# Substitutions in a minibinder against a DUF3574 protein

The target is a DUF3574 domain-containing protein from Terriglobia.

Target sequence: MRTTIPALLIAIFAALSAQPPGPASKTAAVPTACAPLGSPRTRTTLYFGLNRKGGTVSERQWRNFLRDEVTLRFPEGLTVWQADGQWRTSEGSIARERSKVLLLVHDDTPRVKAAIEAIVGRYKGMFQQESVLWETAEVCAAF

Starting binder: SRLRERSVEVPVLGEEVELTWTQDLDKPSEVFVFEFELRGRAVVVIIYANRTKALADVFVDGEYAATYLFDLPRQ

Predicted structure:
Amino acid sequence: MRTTIPALLIAIFAALSAQPPGPASKTAAVPTACAPLGSPRTRTTLYFGLNRKGGTVSERQWRNFLRDEVTLRFPEGLTVWQADGQWRTSEGSIARERSKVLLLVHDDTPRVKAAIEAIVGRYKGMFQQESVLWETAEVCAAF
Amino acid sequence: SRLRERSVEVPVLGEEVELTWTQDLDKPSEVFVFEFELRGRAVVVIIYANRTKALADVFVDGEYAATYLFDLPRQ
């Protein structure tokens, strides 16, 4: 069974209703601390552990993942570096894991959130990972 | 501008869904969003396209379901 769906419009929710006066302070606030040093953006940092069942995520596997999954969703820019993590286990020993850290600076939109969710889901599925540390912060960025 | 008609077939809920768009090849990349209902479920497919590839993310009822990568004809 085949269904053809053309790309007509990005969904725009235009409300044609009588709108009550909104709390302007919650919807209009742009941090003035960024001007003139830049504009507000969201920074997302993802930590991809390289350990997996039966071995590790290889450099080739990482490069292919970056090319095919990350760059296509974030073609305007990204930064990646390798890091070494460690933590004390509940048994008192020190565990270590290499990781790739992906830093993205972007607008805070549903589409970008969906892109990051997909990247995390793909990594977990492709490399049998239970979790990916995902953190966000608001920053002032200039380009 | 250099406009090109594009089409991919994306598996969604056991069906092949044909998604089509007009791509501007003067842009290095574009994003297309498809929203529809299938088998009573709300489906969103987001396509990230450059000149040679399209990456399709499928969401069903707001939850990530799958990703597919397609090669696009050159030109």

All structures and effects described here are computed predictions, and none has been confirmed by experiment.

## E18Q and D57Y

The first mutant, E18Q with D57Y, is predicted to impair binding severely. On binder strand 5, D57 forms a salt bridge with target R73, whereas E18 on strand 2 only grazes target T3. Tyrosine removes the charge and adds bulk, a plausible cause, but the mutant cannot be placed reliably on the target. The parent sequence, meaning the best design so far, stays unchanged.

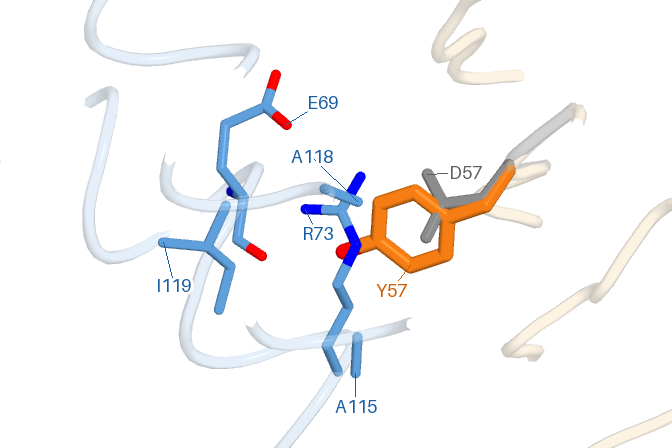
D57Y overlaid on the parent's pose, with the old side chain gray, the new one orange, and target residues including R73 and A118 blue. Each close-up shows one of several predicted models, with close polar atoms joined by dashes; the discussion ignores those that don't recur across predictions.

## E15W and L55K

Pairing E15W with L55K also strongly impairs predicted binding, and neither is kept. L55 on strand 5 rests against target L72 and R73. Lysine gains a salt bridge to target E69 but brings positive charge close to R73, which may outweigh that gain. On strand 2, W15 adds contacts with the target's first residues, while binder I46 loses target R111.

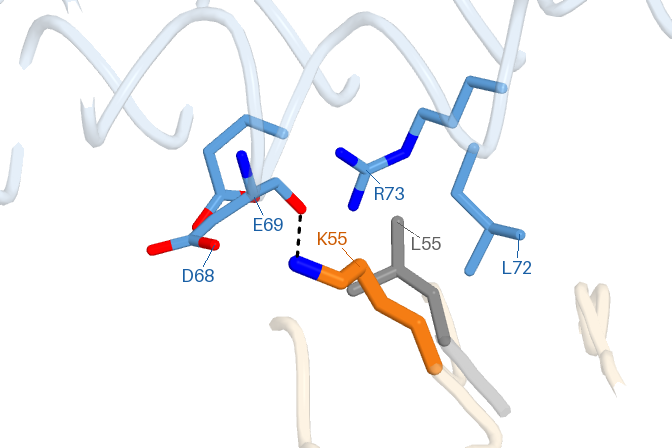
L55K beside target D68, E69, L72 and R73.

## E16P and T67S

E16P with T67S is predicted to improve binding, and both enter the parent sequence. On strand 6, serine retains threonine's hydrogen bond to target R73 and its contact with target R122. On strand 2, P16 brushes the target's N-terminus, where glutamate had no stable partner. These small differences do not explain the gain.

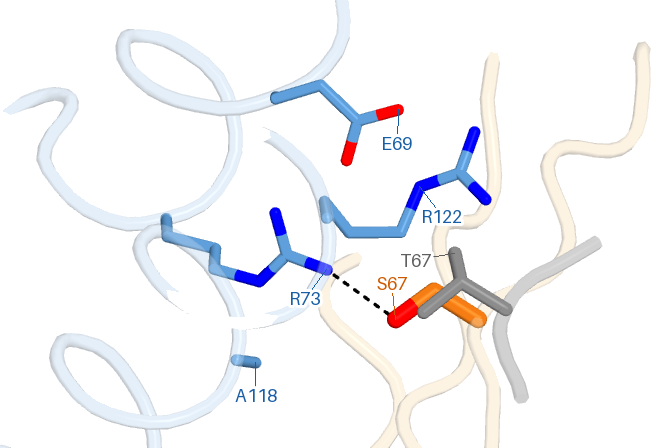
T67S near target R73 and R122.

## P16L and Y48F

The mutant carrying P16L and Y48F is expected to impair binding and is set aside. L16 gains backbone hydrogen bonds with target M1 and T3. On strand 4, Y48 lies against target R73 and R111; phenylalanine keeps R73 but trades R111 for A115. The missing hydroxyl may matter, though its effect is not isolated.

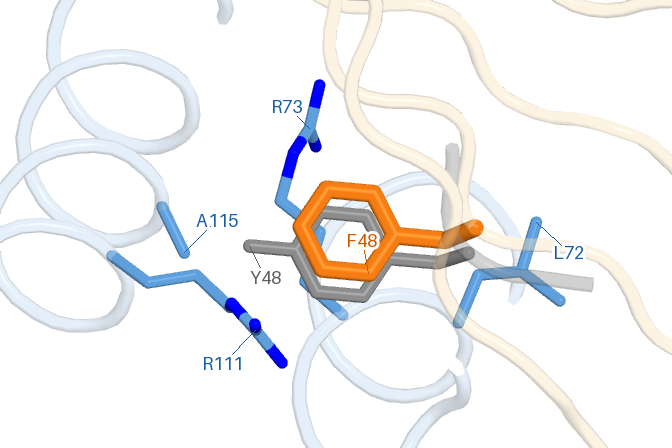
Y48F among target L72, R73, R111 and A115.

## E18D and E35D

Together, E18D and E35D leave predicted binding essentially unchanged, so the parent sequence stands. In this parent, E18 forms a salt bridge with target R2 and hydrogen bonds with target T3, T4 and I5, all of which the shorter aspartate preserves. Position 35 on strand 3 has no lasting contact either way.

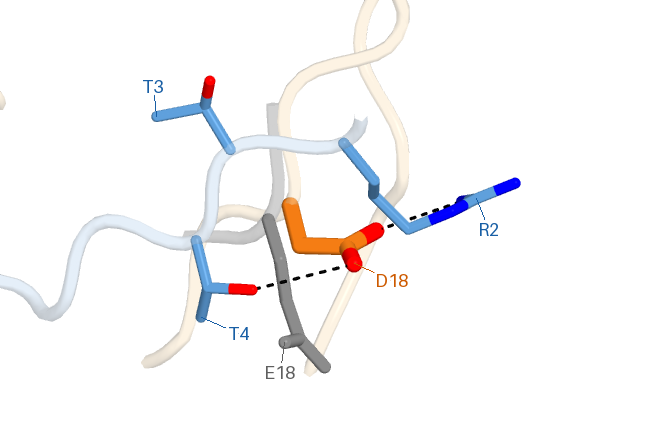
E18D alongside target R2, T3 and T4.

## Y64F

Y64F alone improves predicted binding and is carried forward. Both rings reach from strand 6 to A118, G121 and R122 on a target helix. Alanine and glycine offer a shallow, nonpolar surface, which may suit a ring without a hydroxyl; the contacts themselves do not change.

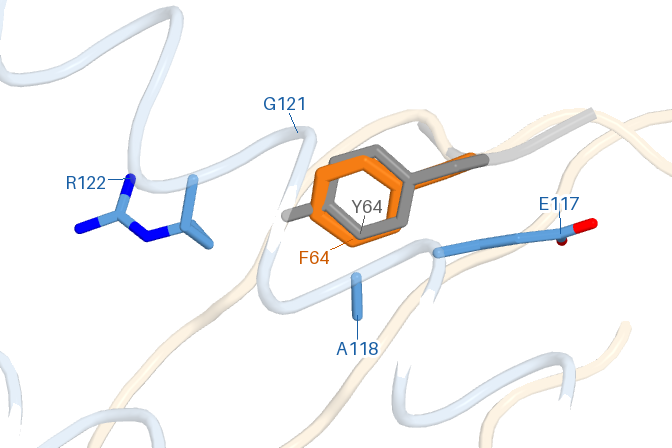
Y64F facing target E117, A118, G121 and R122.

## Y48L

Y48L is predicted to impair binding greatly and is dropped. Leucine touches target L72 and P75 in place of R73 and R111. Binder I46 also loses target R111, and binder S67 loses target R122. This single substitution suggests that tyrosine's broad ring, a good partner for arginines, helps seat its neighbors too.

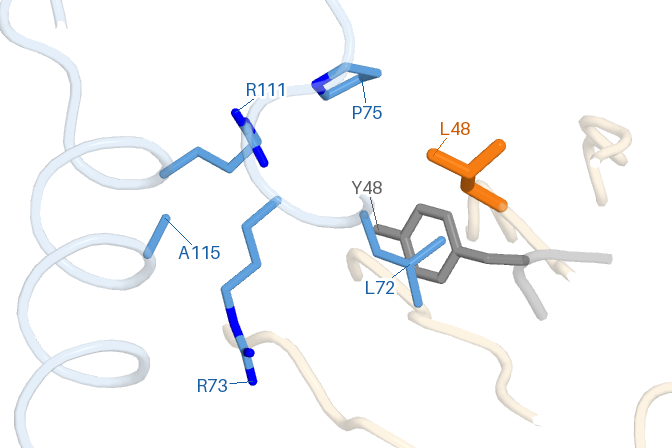
Y48L with target L72, R73, P75 and R111.

## L19F and Y48S

Combining L19F with Y48S sharply impairs modelled binding, leaving the parent sequence as it is. On strand 2, F19 makes fuller contact with target I5 than leucine does. Serine, however, only skims target L72 and R73 and misses R111, consistent with a need for a large ring at position 48.

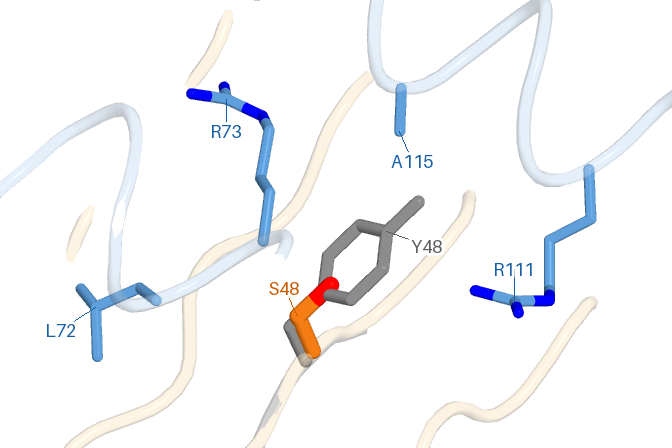
Y48S near target L72, R73 and R111.

## F36L and D57E

F36L plus D57E is predicted to impair binding heavily and is rejected. On strand 3, L36 gives up phenylalanine's contact with target I5. The binder adopts a different pose, with E57 pairing with target R111 instead of R73. Charge alone may therefore be insufficient at position 57, although either substitution could drive the shift.

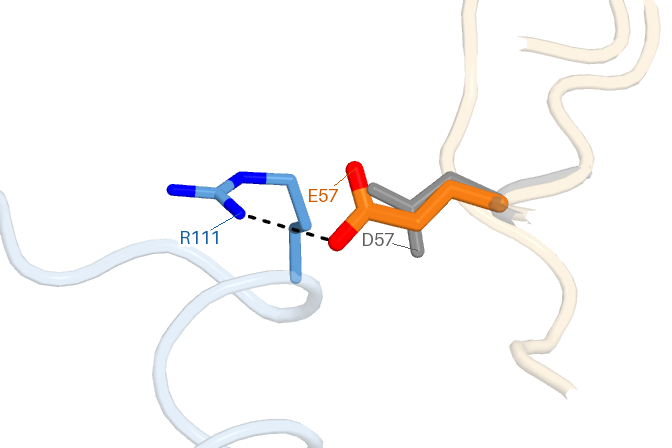
D57E beside target R111, with the parent binder overlaid on the new pose.

## N50D and L55E

With N50D and L55E, predicted binding is greatly impaired, and neither is retained. In the parent sequence, loop residue N50 grazes target L72 while L55 lies against it. The mutant has no dependable pose. Two new acids near target D68 and E69 could be repelled, besides sacrificing a hydrophobic contact.

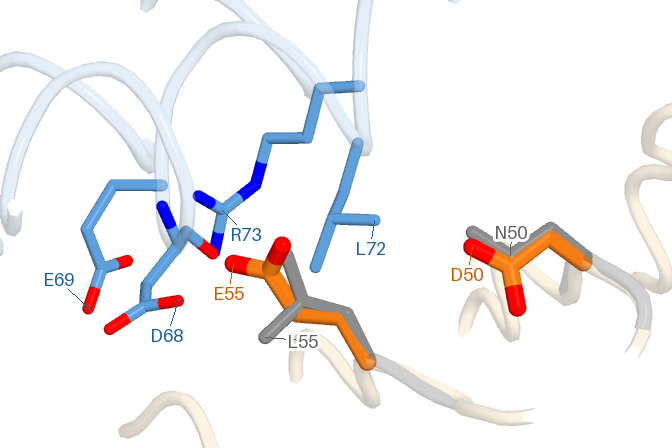
L55E and N50D overlaid on the parent's pose near target D68, E69, L72 and R73.

## V44T and K53R

With V44T and K53R, predicted binding improves, and both join the parent sequence. On strand 5, K53 merely brushes target L72, whereas arginine forms a salt bridge with target D68, despite the nearby positive charge of target R67. Position 44 on strand 4 makes no consistent contact before or after, so the bridge is the likelier, though unproven, explanation.

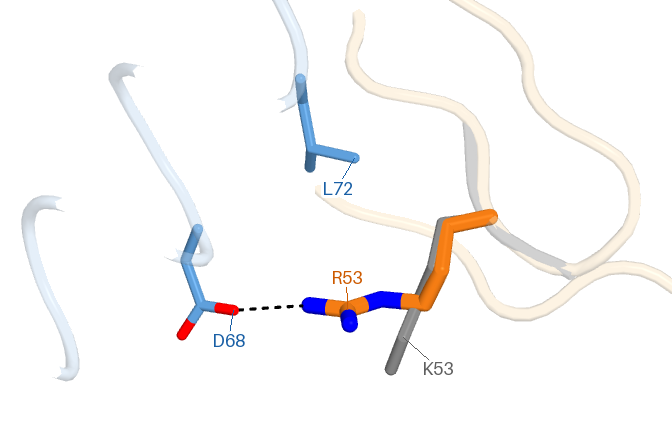
K53R next to target D68 and L72.

## F64T

F64T is expected to impair binding, so phenylalanine stays. The small, polar threonine loses the ring's contacts with target A118, G121 and R122. Binder Y48, D57 and S67 each shed a contact too, while binder S29 picks up target P75. The ring probably holds this edge of the sheet against the helix.

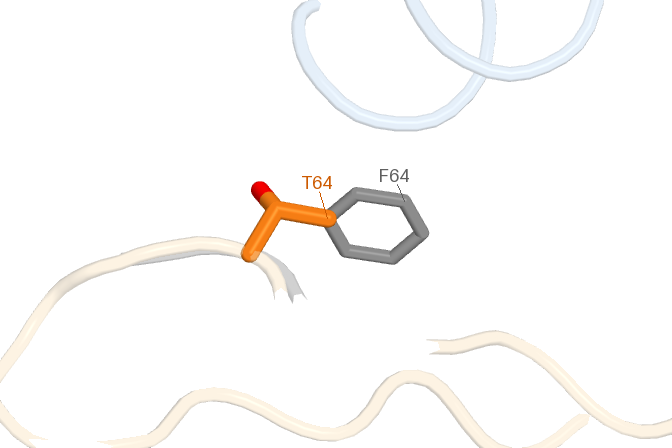
F64T with the parent binder overlaid on the new pose and no target residue close enough to draw.

## Y48F and F64Y

The Y48F and F64Y mutant shows strongly impaired binding in the prediction and is discarded. F48 keeps target R73 but again loses R111. Y64 touches the same residues as F64, yet reverses an earlier favorable substitution. A hydroxyl seems useful at position 48 and unhelpful at 64.

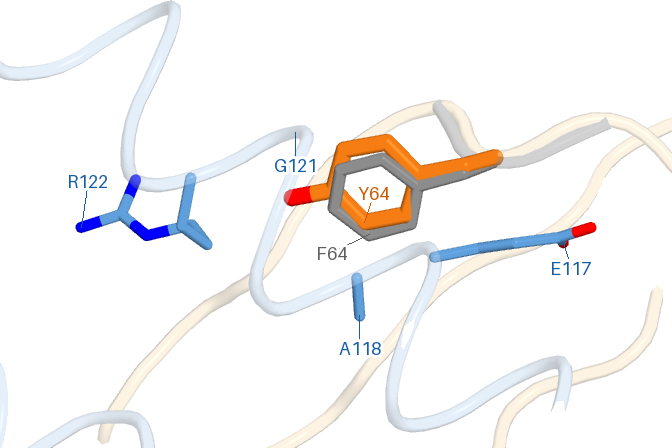
F64Y near target A118, G121 and R122, with the parent binder overlaid on the new pose.

## V31Q

V31Q impairs computed binding and is not adopted. On strand 3, valine sits against target R111, whereas the longer, polar glutamine finds no regular partner. Binder V33 now touches R111, but binder Y48 no longer does. A compact nonpolar residue may best support the packing around this arginine.

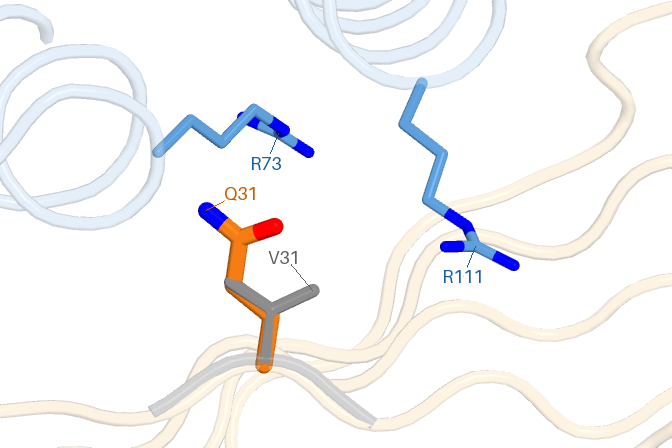
V31Q with target R73 and R111.

## I46L

I46L is predicted to impair binding, and the parent sequence keeps isoleucine. On strand 4, I46 presses against target R111; leucine only grazes R111 and A114, and binder Y48 loses R111 as well. Since the two side chains are isomers, the position of the branch appears to matter.

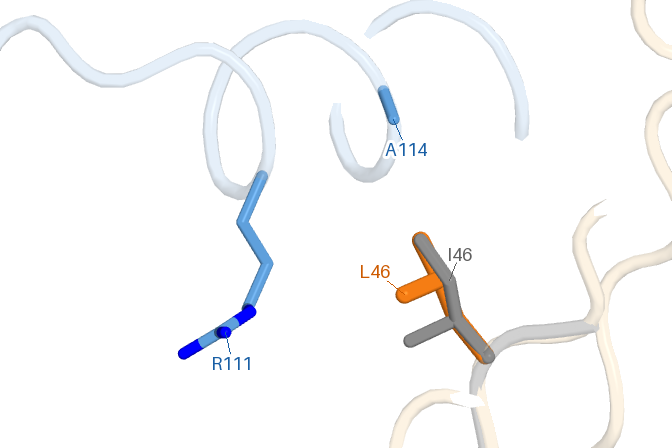
I46L by target R111 and A114, with the parent binder overlaid on the new pose.

## V31N and R53L

Introducing V31N and R53L impairs modelled binding, so both are dropped. N31 still touches target R111, but binder Y48 shifts from R111 to target A115. Leucine cannot form the salt bridge to target D68, and binder L69 on strand 6 also loses D68. Either substitution could be responsible.

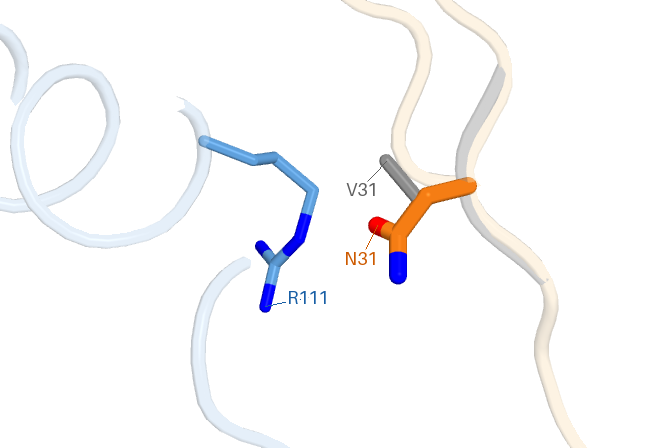
V31N beside target R111, with the parent binder overlaid on the new pose.

## D57E and F64Y

D57E combined with F64Y is predicted to impair binding severely and is not carried forward. No trustworthy pose emerges, so the new contacts are unknown. The longer acid may fit poorly where D57 pairs with target R73, compounding the return of the less favored tyrosine opposite target A118 and G121.

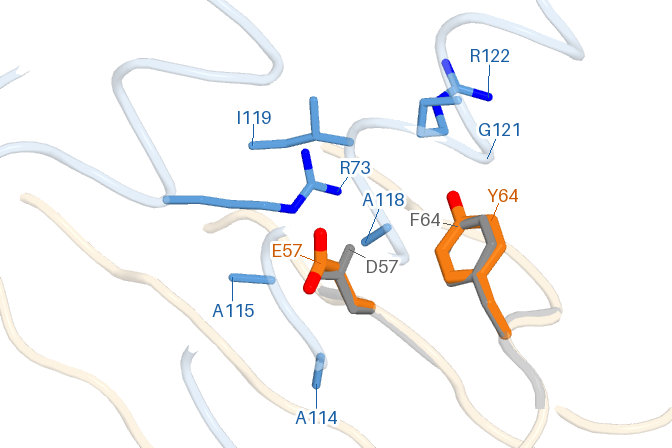
D57E and F64Y overlaid on the parent's pose near target R73, A118, G121 and R122.

## Y48E and F64I

Y48E with F64I greatly impairs predicted binding, and the parent sequence stands. This mutant also lacks a reliable pose. It removes the ring against target R73 and R111 and the ring over target G121. A complementary charge and an aliphatic side chain apparently cannot replace that pair of flat surfaces.

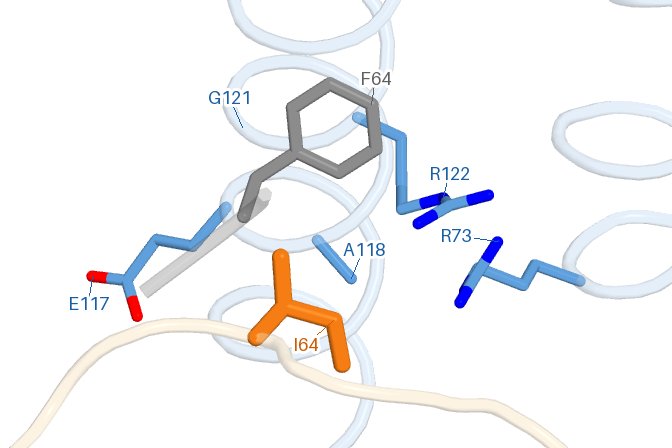
F64I with target R73, A118, G121 and R122.

## I46V and R53K

I46V and R53K together are expected to impair binding strongly and are rejected. The shorter valine scarcely reaches target R111. Lysine keeps its charge but loses the bridge to target D68, and binder L69 loses D68 too. Reach seems important at both positions, although their effects cannot be separated.

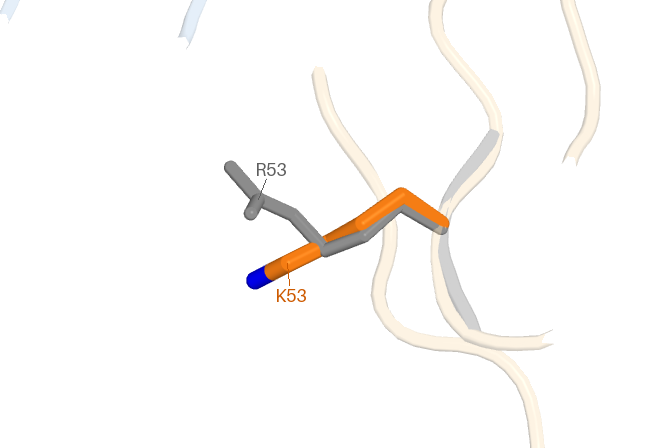
R53K with the parent binder overlaid on the new pose and no target residue within drawing range.

## The design with E16P, V44T, K53R, Y64F and T67S

The best design carries these five substitutions and is predicted to bind far better than the starting binder, with a confidently modelled interface.

Final sequence: SRLRERSVEVPVLGEPVELTWTQDLDKPSEVFVFEFELRGRAVTVIIYANRTRALADVFVDGEFAASYLFDLPRQ

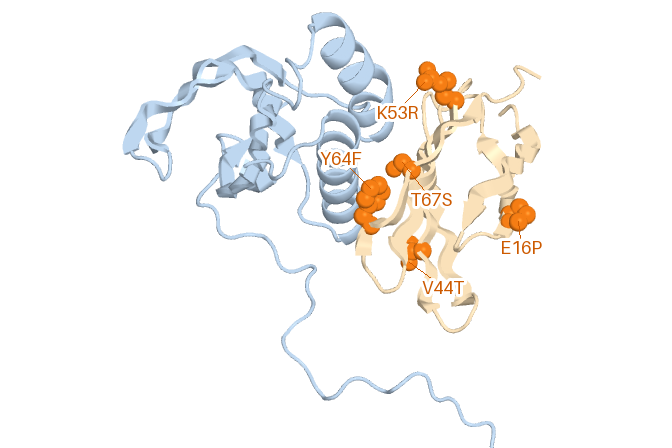
The whole complex, with the target pale blue, the binder pale orange, and side chains that differ from the start as orange spheres.

## What the predictions favor

The predictions favor a binder sheet that fits closely around target R73 and R111. Target R73 is met by a short acid at binder position 57, a hydrophobic leucine at 55 and a small hydrogen-bonding serine at 67. Target R111 is best served by the β-branched, nonpolar binder residues V31 and I46, with Y48 spanning both arginines.

Around this core, binder position 64 favors phenylalanine over target A118, G121 and R122. Position 53 appears to favor arginine, which reaches target D68. Binder F59 and L69 add contacts with target A114 and D68, respectively, but remain untested.

The predictions argue against charge at binder position 55, removing the ring at 48 or 64, and polar amides at 31, though some of this evidence comes from paired substitutions. Extra contacts with the target's N-terminus do not rescue mutants that also alter the core. Even conservative substitutions such as I46L, Y48F and D57E occur only in mutants predicted to bind less well, so side-chain length and shape deserve as much attention as chemical class.